Shaping a minibinder against HypA

The target is the hydrogenase maturation factor HypA from a Planctomycetales bacterium, a member of a family that helps deliver nickel to hydrogenases. The site is a mostly hydrophobic patch formed by two helices and the N-terminus, with charged residues along one edge.

The target sequence, which may be one domain of the protein: MHELSIATRVVEIAAEAARDANATKVTAITLRIGVLSAVQEGALQWAFRVAAEGSLLEGAVLRVVQVPLTIFCSVCGETVEPVSVQELACPCCGALSGDVRTGQEMEVDTLTIVDDTDEA

The starting binder, 94 residues long: GNIEEYTAAFIIDTDDDRKMFNFLLDLMDMFDEYAEENPDRYFDADAYLSEEGGGFLVEVETLTDSEYLAKDVFDDIRRLLDEFGLRYEEIDSN

In silico complex, binder last:
């Protein structure tokens, strides 16, 4: 279910960006997906392929980069990976932190495009 | 009444990706409507893609004080599956 919403939004965002760049086709796209999204990549790949049909992204390679969960520990003054996603605790000192720095991403990182000059 | 858990699961066998995609979108819309109209209850569906392709397992969870509301949700899912012409097997809920 979540993967369908992501795929639909990503296709819309990427198609608009590609049109703004005067692309005639998108051949690859890279997404940054945080681990807190709990995305199943197989489902996302399936949903993207279906959502991209009839758009500039049809047949494009989807690359998914999973971004780990990190928190800022104010005691250690460092960004760290917490003990677990259920317990946002610094692995070095045990302090709890709600200052999440990564792991919630859902963003288009890069597009690989073809434009009219490439088609000559 | 008491909030209780009502569950069902549907095994959907299809190779029509567009039909399955559109069914899942409509299922999401249906659950959004149930959640909007019943803010103190919980409705969720998880869809699992078959590793070998060509099928989905849809697991449905409801937390509600109304057995009839849960039954309405499951009946609406059955109706939606029938409207899309999707073949399915239903696993008995606990």
């Amino acid at each position: 279910m979540h993967e369908l919403s992501i795929a639909t939004r990503v296709v819309e965002i990427a198609a608009e960006a590609a049109r703004d760049a005067n692309a005639t086709k998108v051949t690859a796209i890279t997404l940054r997906i945080g681990v807190l999204s709990a995305v199943q990549e197989g489902a996302l790949q399936w949903a993207f392929r279906v959502a991209a049909e009839g758009s500039l992204l049809e047949g494009a390679v989807l690359r998914v980069v999973q971004v780990p969960l990190t928190i800022f520990c104010s005691v250690c003054g460092e960004t760290v990976e917490p003990v677990s996603v259920q317990e946002l605790a610094c692995p070095c000192c045990g302090a709890l932190s709600g200052d999440v720095r990564t792991g919630q991403e859902m963003e288009v990182d890069t597009l690989t495009i073809v434009d009219d000059t490439d088609e000559a | 009444g008491n909030i209780e858990e009502y569950t069902a699961a549907f095994i959907i066998d299809t190779d029509d990706d567009r039909k399955m995609f559109n069914f899942l979108l409509d299922l999401m819309d249906m659950f959004d409507e149930y959640a909007e109209e019943n803010p103190d209850r919980y409705f969720d569906a998880d869809a699992y893609l078959s590793e070998e392709g060509g099928g989905f397992l849809v697991e449905v969870e409801t937390l509600t004080d109304s057995e009839y509301l849960a039954k309405d949700v499951f009946d609406d899912i059955r109706r939606l599956l029938d409207e899309f012409g999707l073949r399915y097997e239903e696993i008995d809920s606990n």

All structures here are computed, and every effect on binding is a judgment from how a structure prediction model scores the interface, not a measurement.

At the start, the binder's first helix makes most of the contacts. Its M20, F21, L24, L25 and M28 lie across a target surface made of M1, L4, W46, A47, V50 and A51, while its D17 and R18 form salt bridges with the target's R49 and E53. From the binder's sheet, L49 and F56 also reach W46. Each step mutates the running best and is compared with it.

Step 1 is L25E/M28N, and predicted binding is stronger. Both positions are on the binder's first helix, where L25 rests against the target's L4 and M28 against M1 and L4. The new E25 only grazes L4, while N28 hydrogen bonds to the backbone of M1. The binder's A47 also picks up contact with M1 as L24 loses it. A small polar side chain may suit the exposed backbone at the target's N-terminus, though the two mutations cannot be credited separately. This becomes the running best.

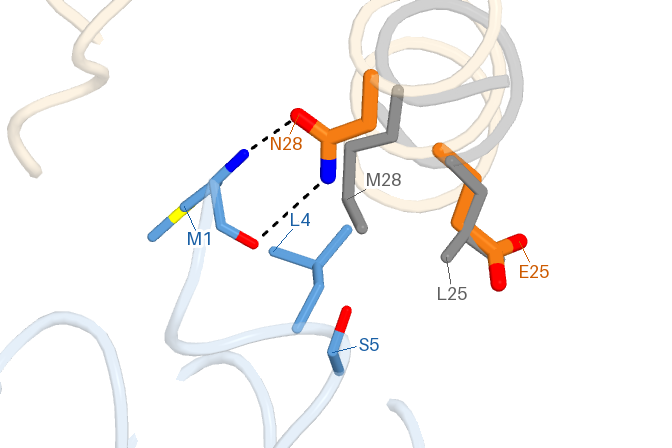
M28N and L25E near the target's M1, L4 and S5, with old side chains in gray, new ones in orange and target residues in blue. The close-ups each come from a single predicted structure, whose polar contacts are dashed; the discussion ignores those that don't recur across predictions.

Step 2, D17Y/R18L, is far inferior by the score. In the running best, D17 pairs with the target's R49, hydrogen bonds to W46 and touches V50, while R18 pairs with E53 and hydrogen bonds to the backbone of V50. The model cannot place the variant with confidence. Tyrosine and leucine are uncharged, so the loss of both salt bridges is a plausible cause.

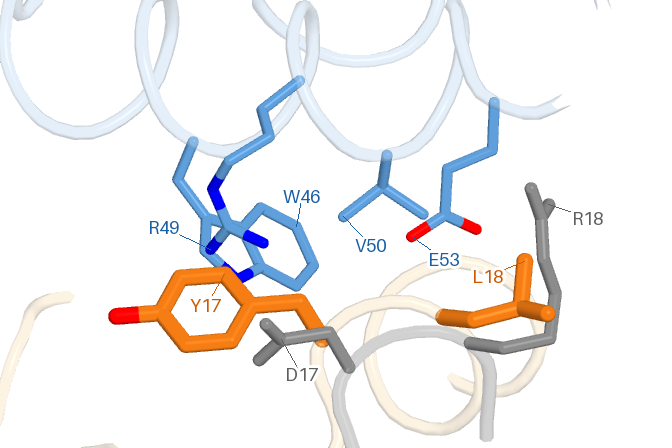
D17Y and R18L, laid onto the earlier design's pose, with the target's W46, R49, V50 and E53.

With F21L/F56M in step 3, predicted binding is much weaker. The binder's F21 sits mid-patch among the target's L4, W46, A47, V50 and A51, and leucine keeps these neighbors except for A47. On the third strand, M56 still meets W46 but lacks the contact F56 has with M1, which L24 now touches again. Two flexible side chains probably fill the space less well than two rings, although either mutation could account for the drop.

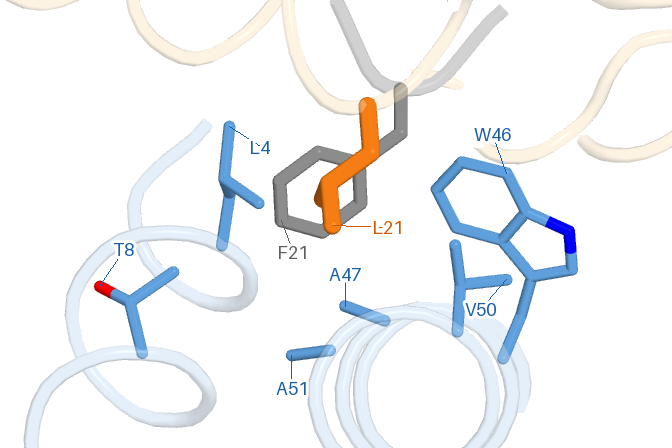
F21L among the target's L4, T8, W46, A47, V50 and A51.

Step 4 tries R18K/F21L, which is predicted to be strongly deleterious. No reliable bound arrangement emerges. Lysine keeps the positive charge, but it lacks the broad guanidinium group with which arginine can engage E53 and the V50 backbone together. That may matter, or the smaller side chain at 21 may be enough to explain the result.

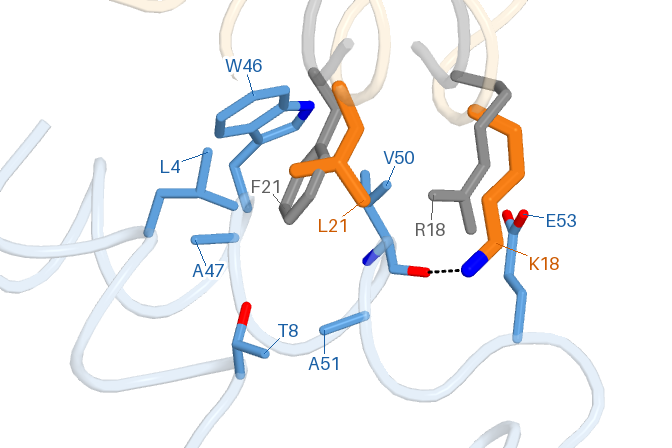
F21L and R18K with the target's L4, T8, W46, A47, V50, A51 and E53.

In step 5, M20Y/F21L scores as far inferior, and the binder's placement is uncertain. M20 normally lies against the target's W46, next to F21. Putting a ring at 20 evidently does not make up for removing the one at 21, and it might add crowding of its own.

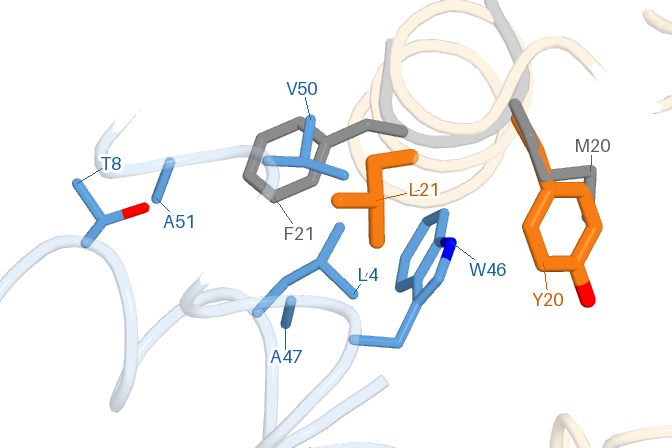
F21L and M20Y, laid onto the earlier design's pose, with the target's L4, T8, W46, A47, V50 and A51.

M20L, in step 6, is predicted to be beneficial. Leucine leans on the target's W46 just as methionine does. Nearby, the binder's N28 and L49 gain nonpolar contact with M1, and its A47 loses it. Leucine has fewer conformations to give up on binding and favors helices, so it may offer the tryptophan a steadier surface. The running best now carries M20L/L25E/M28N.

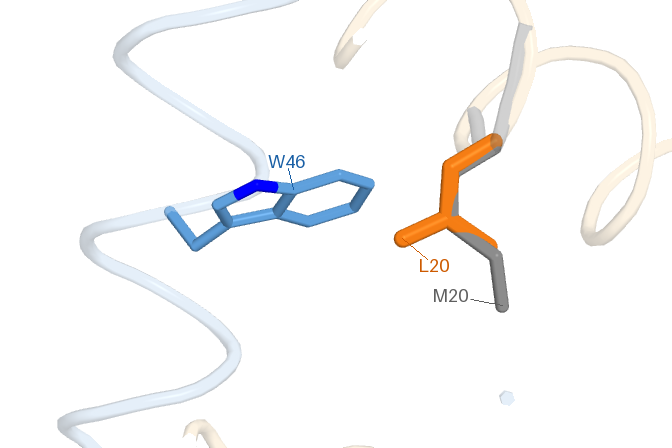
M20L beside the target's W46.

Step 7 makes L24R, and predicted binding is far weaker. The binder's L24 spans the target's L4 and W46, and with arginine there the model finds no convincing way to dock it. The likely reason is the cost of burying a long, charged side chain between hydrophobic residues.

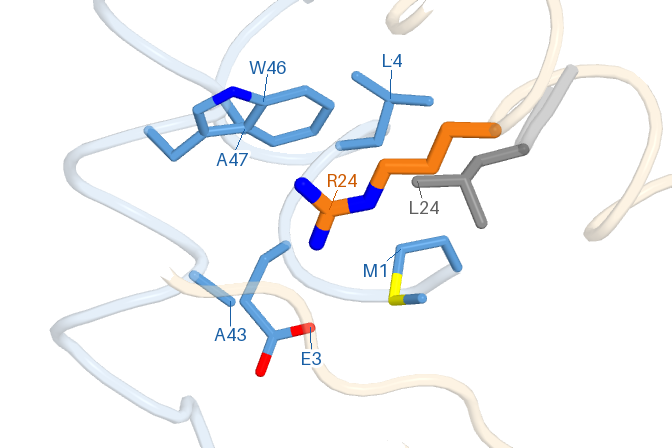
L24R with the target's M1, E3, L4, A43, W46 and A47.

R18V/L24V follows in step 8 and is inferior by a wide margin in the score, with no trustworthy complex to inspect. Valine at 18 cannot form arginine's salt bridge or side-chain hydrogen bond, and valine at 24 may be too short to span L4 and W46. It is also a poorer helix former than either residue it replaces. These possible costs cannot be told apart here.

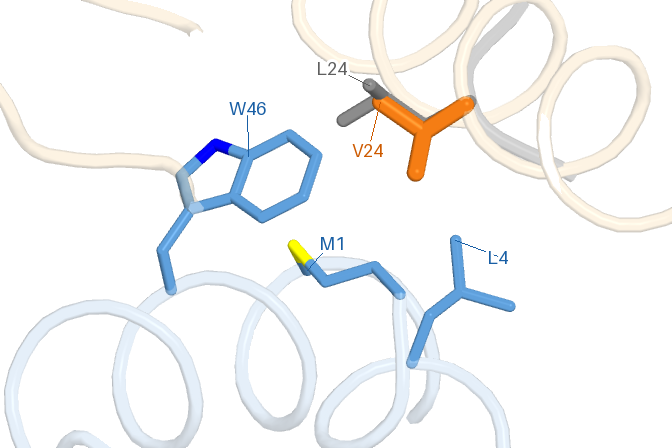
L24V with the target's M1, L4 and W46.

Step 9, N28D, is predicted to be neutral. Aspartate keeps both the hydrogen bond to the backbone of the target's M1 and the close contact with that residue. The two side chains are similar in shape and both can accept a hydrogen bond, which seems to count for more here than charge. The running best keeps N28.

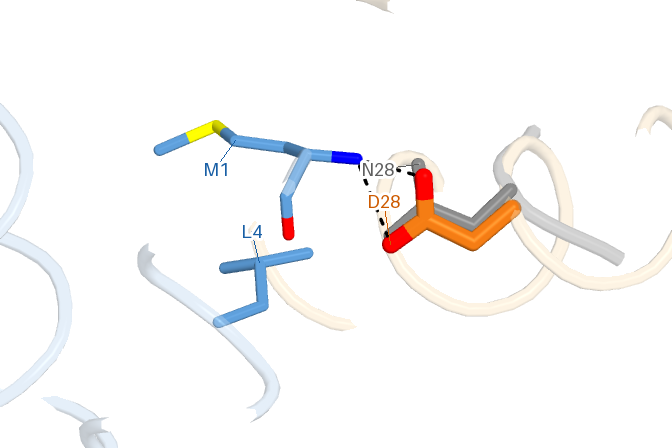
N28D next to the target's M1 and L4.

For L20F in step 10, predicted binding is much weaker. Leucine at this position touches the target's W46, whereas the phenylalanine variant cannot be positioned reliably. Since methionine and leucine both fit, the space probably has no room for a rigid aromatic ring. The tyrosine in step 5 may have met the same limit.

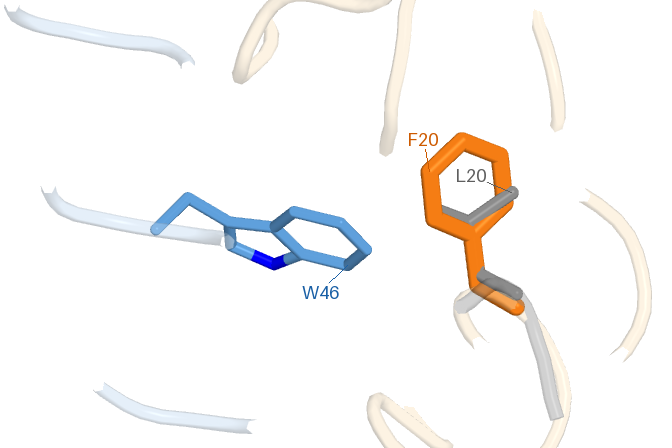
L20F, laid onto the earlier design's pose, beside the target's W46.

Step 11 combines R18V/F21I and is predicted to be highly deleterious. The model again leaves the binding mode unresolved. The pair removes the polar links to the target's E53 and V50 along with the ring at the center of the patch. Isoleucine is hydrophobic but smaller and branched near the backbone, so it may cover that surface poorly, though its own share of the loss is unknown.

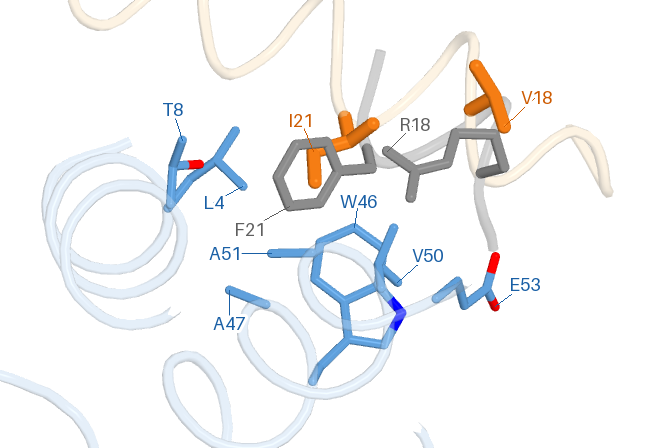
F21I and R18V with the target's L4, T8, W46, A47, V50, A51 and E53.

L49V, in step 12, is inferior by the score. This position on the binder's second strand meets the target's M1 and W46 with either side chain, so the contacts alone do not explain the decline. The shorter valine may simply fit more loosely.

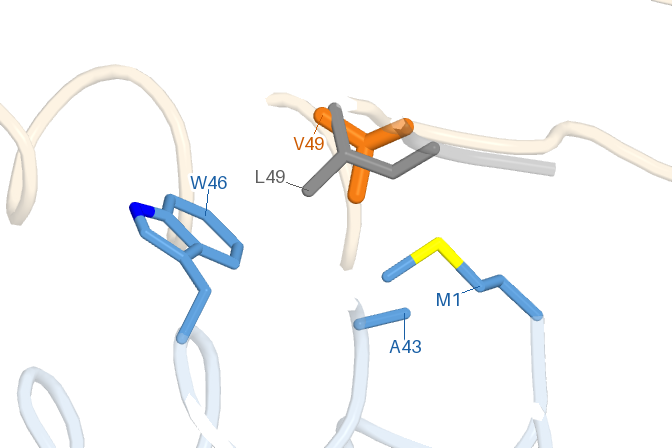
L49V with the target's M1, A43 and W46.

In step 13, E51D leaves predicted binding about the same. Further along the same strand, neither glutamate nor aspartate holds a lasting contact with the target, so shortening the side chain has little to disturb. The binder's L24 picks up M1 without evident benefit, and the mutation is not kept.

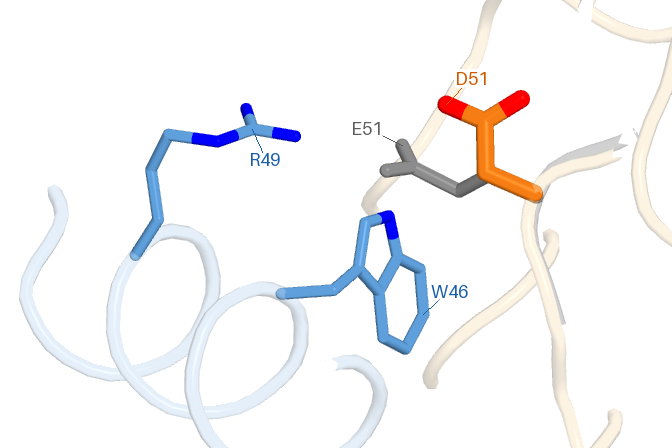
E51D with the target's W46 and R49.

Step 14 introduces L24F, which comes out level by the score. The ring preserves contact with the target's L4 and W46 and extends to M1. Elsewhere, the binder's E25 settles against L4 and R18 loses its nonpolar contact with V50. Position 24 appears to have room for a larger hydrophobic residue, but with no net gain the running best retains leucine.

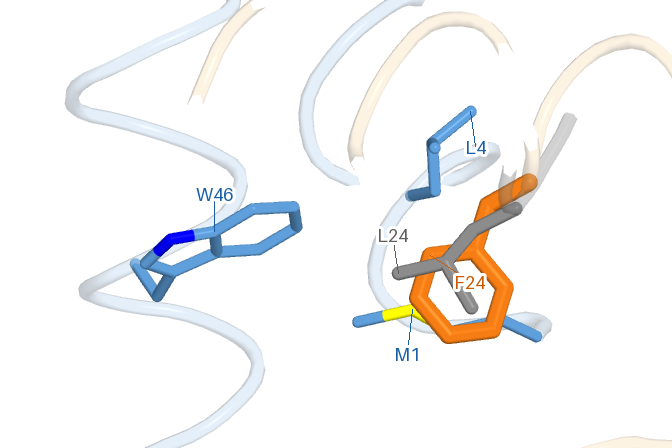
L24F with the target's M1, L4 and W46.

N28D/Y88F, in step 15, is predicted to be neutral. D28 still hydrogen bonds to the backbone of the target's M1, although its nonpolar contact with that residue fades. Position 88, on the binder's fourth strand, does not engage the target as either tyrosine or phenylalanine. The result agrees with step 9, and neither mutation is carried forward.

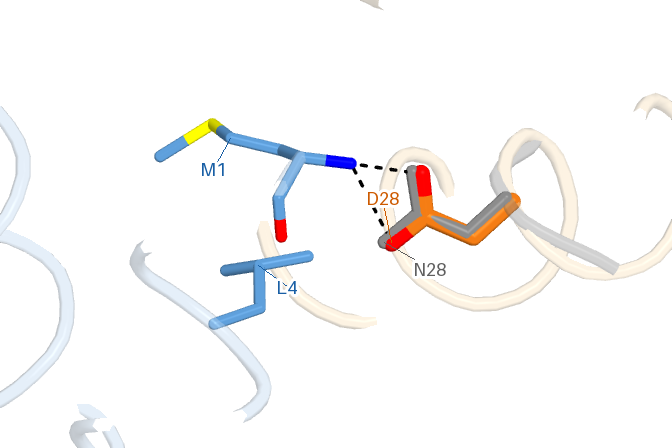
N28D with the target's M1 and L4.

Step 16 is F56Y, and predicted binding is essentially unchanged. Tyrosine keeps the ring against the target's W46 and adds a hydrogen bond to it. A new hydrogen bond need not help, perhaps because the groups involved give up similar bonds to water. F56 stays.

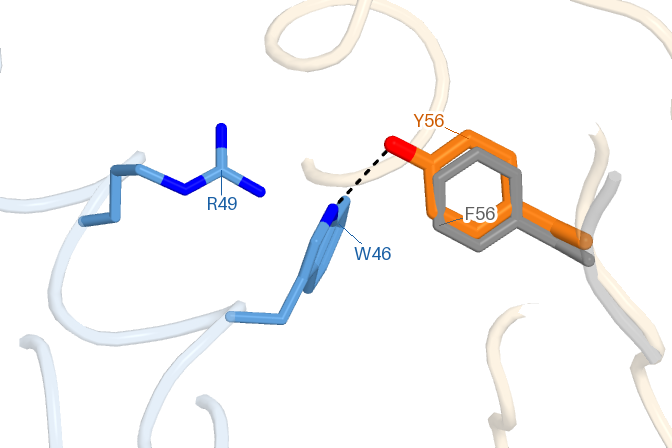
F56Y with the target's W46 and R49.

With E25Q/I77T in step 17, the design is neither superior nor inferior by the score. Glutamine at 25 only brushes the target's L4 and T8, as glutamate does, and position 77 on the binder's second helix makes no persistent contact before or after. The charge at 25 therefore seems dispensable. The running best is unchanged.

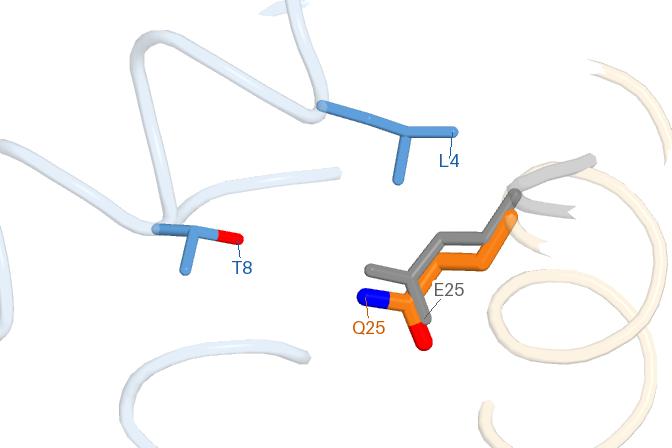
E25Q near the target's L4 and T8.

The best design overall is the one from step 6, carrying M20L/L25E/M28N. It is far superior to the start by the score, and its interface is predicted with confidence.

Its sequence: GNIEEYTAAFIIDTDDDRKLFNFLEDLNDMFDEYAEENPDRYFDADAYLSEEGGGFLVEVETLTDSEYLAKDVFDDIRRLLDEFGLRYEEIDSN

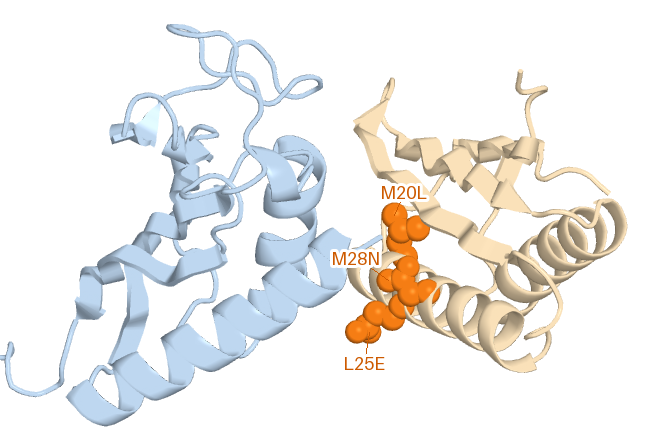
The final complex, with the target in pale blue, the binder in pale orange and side chains that differ from the start as orange spheres.

Against this target, the predictions favor a closely fitted hydrophobic face around W46 and L4, with polar residues at either end. On the binder, that means phenylalanine at 21, leucine at 20, and leucine or phenylalanine at 24. The sheet supports them best with leucine rather than valine at 49, and phenylalanine or tyrosine at 56. At one end, D17 and R18 complement the target's R49 and E53. At the other, asparagine or aspartate at 28 hydrogen bonds to the backbone of M1, and position 25 can be glutamate or glutamine.

The predictions argue most directly against a ring at 20, arginine at 24 and a shorter side chain at 49. Every variant that replaces D17, R18 or F21 also fares far worse, so these are best preserved, although each was changed only alongside another mutation. The changes tried at 51, 77 and 88, which make no stable contact with the target, bring no predicted gain.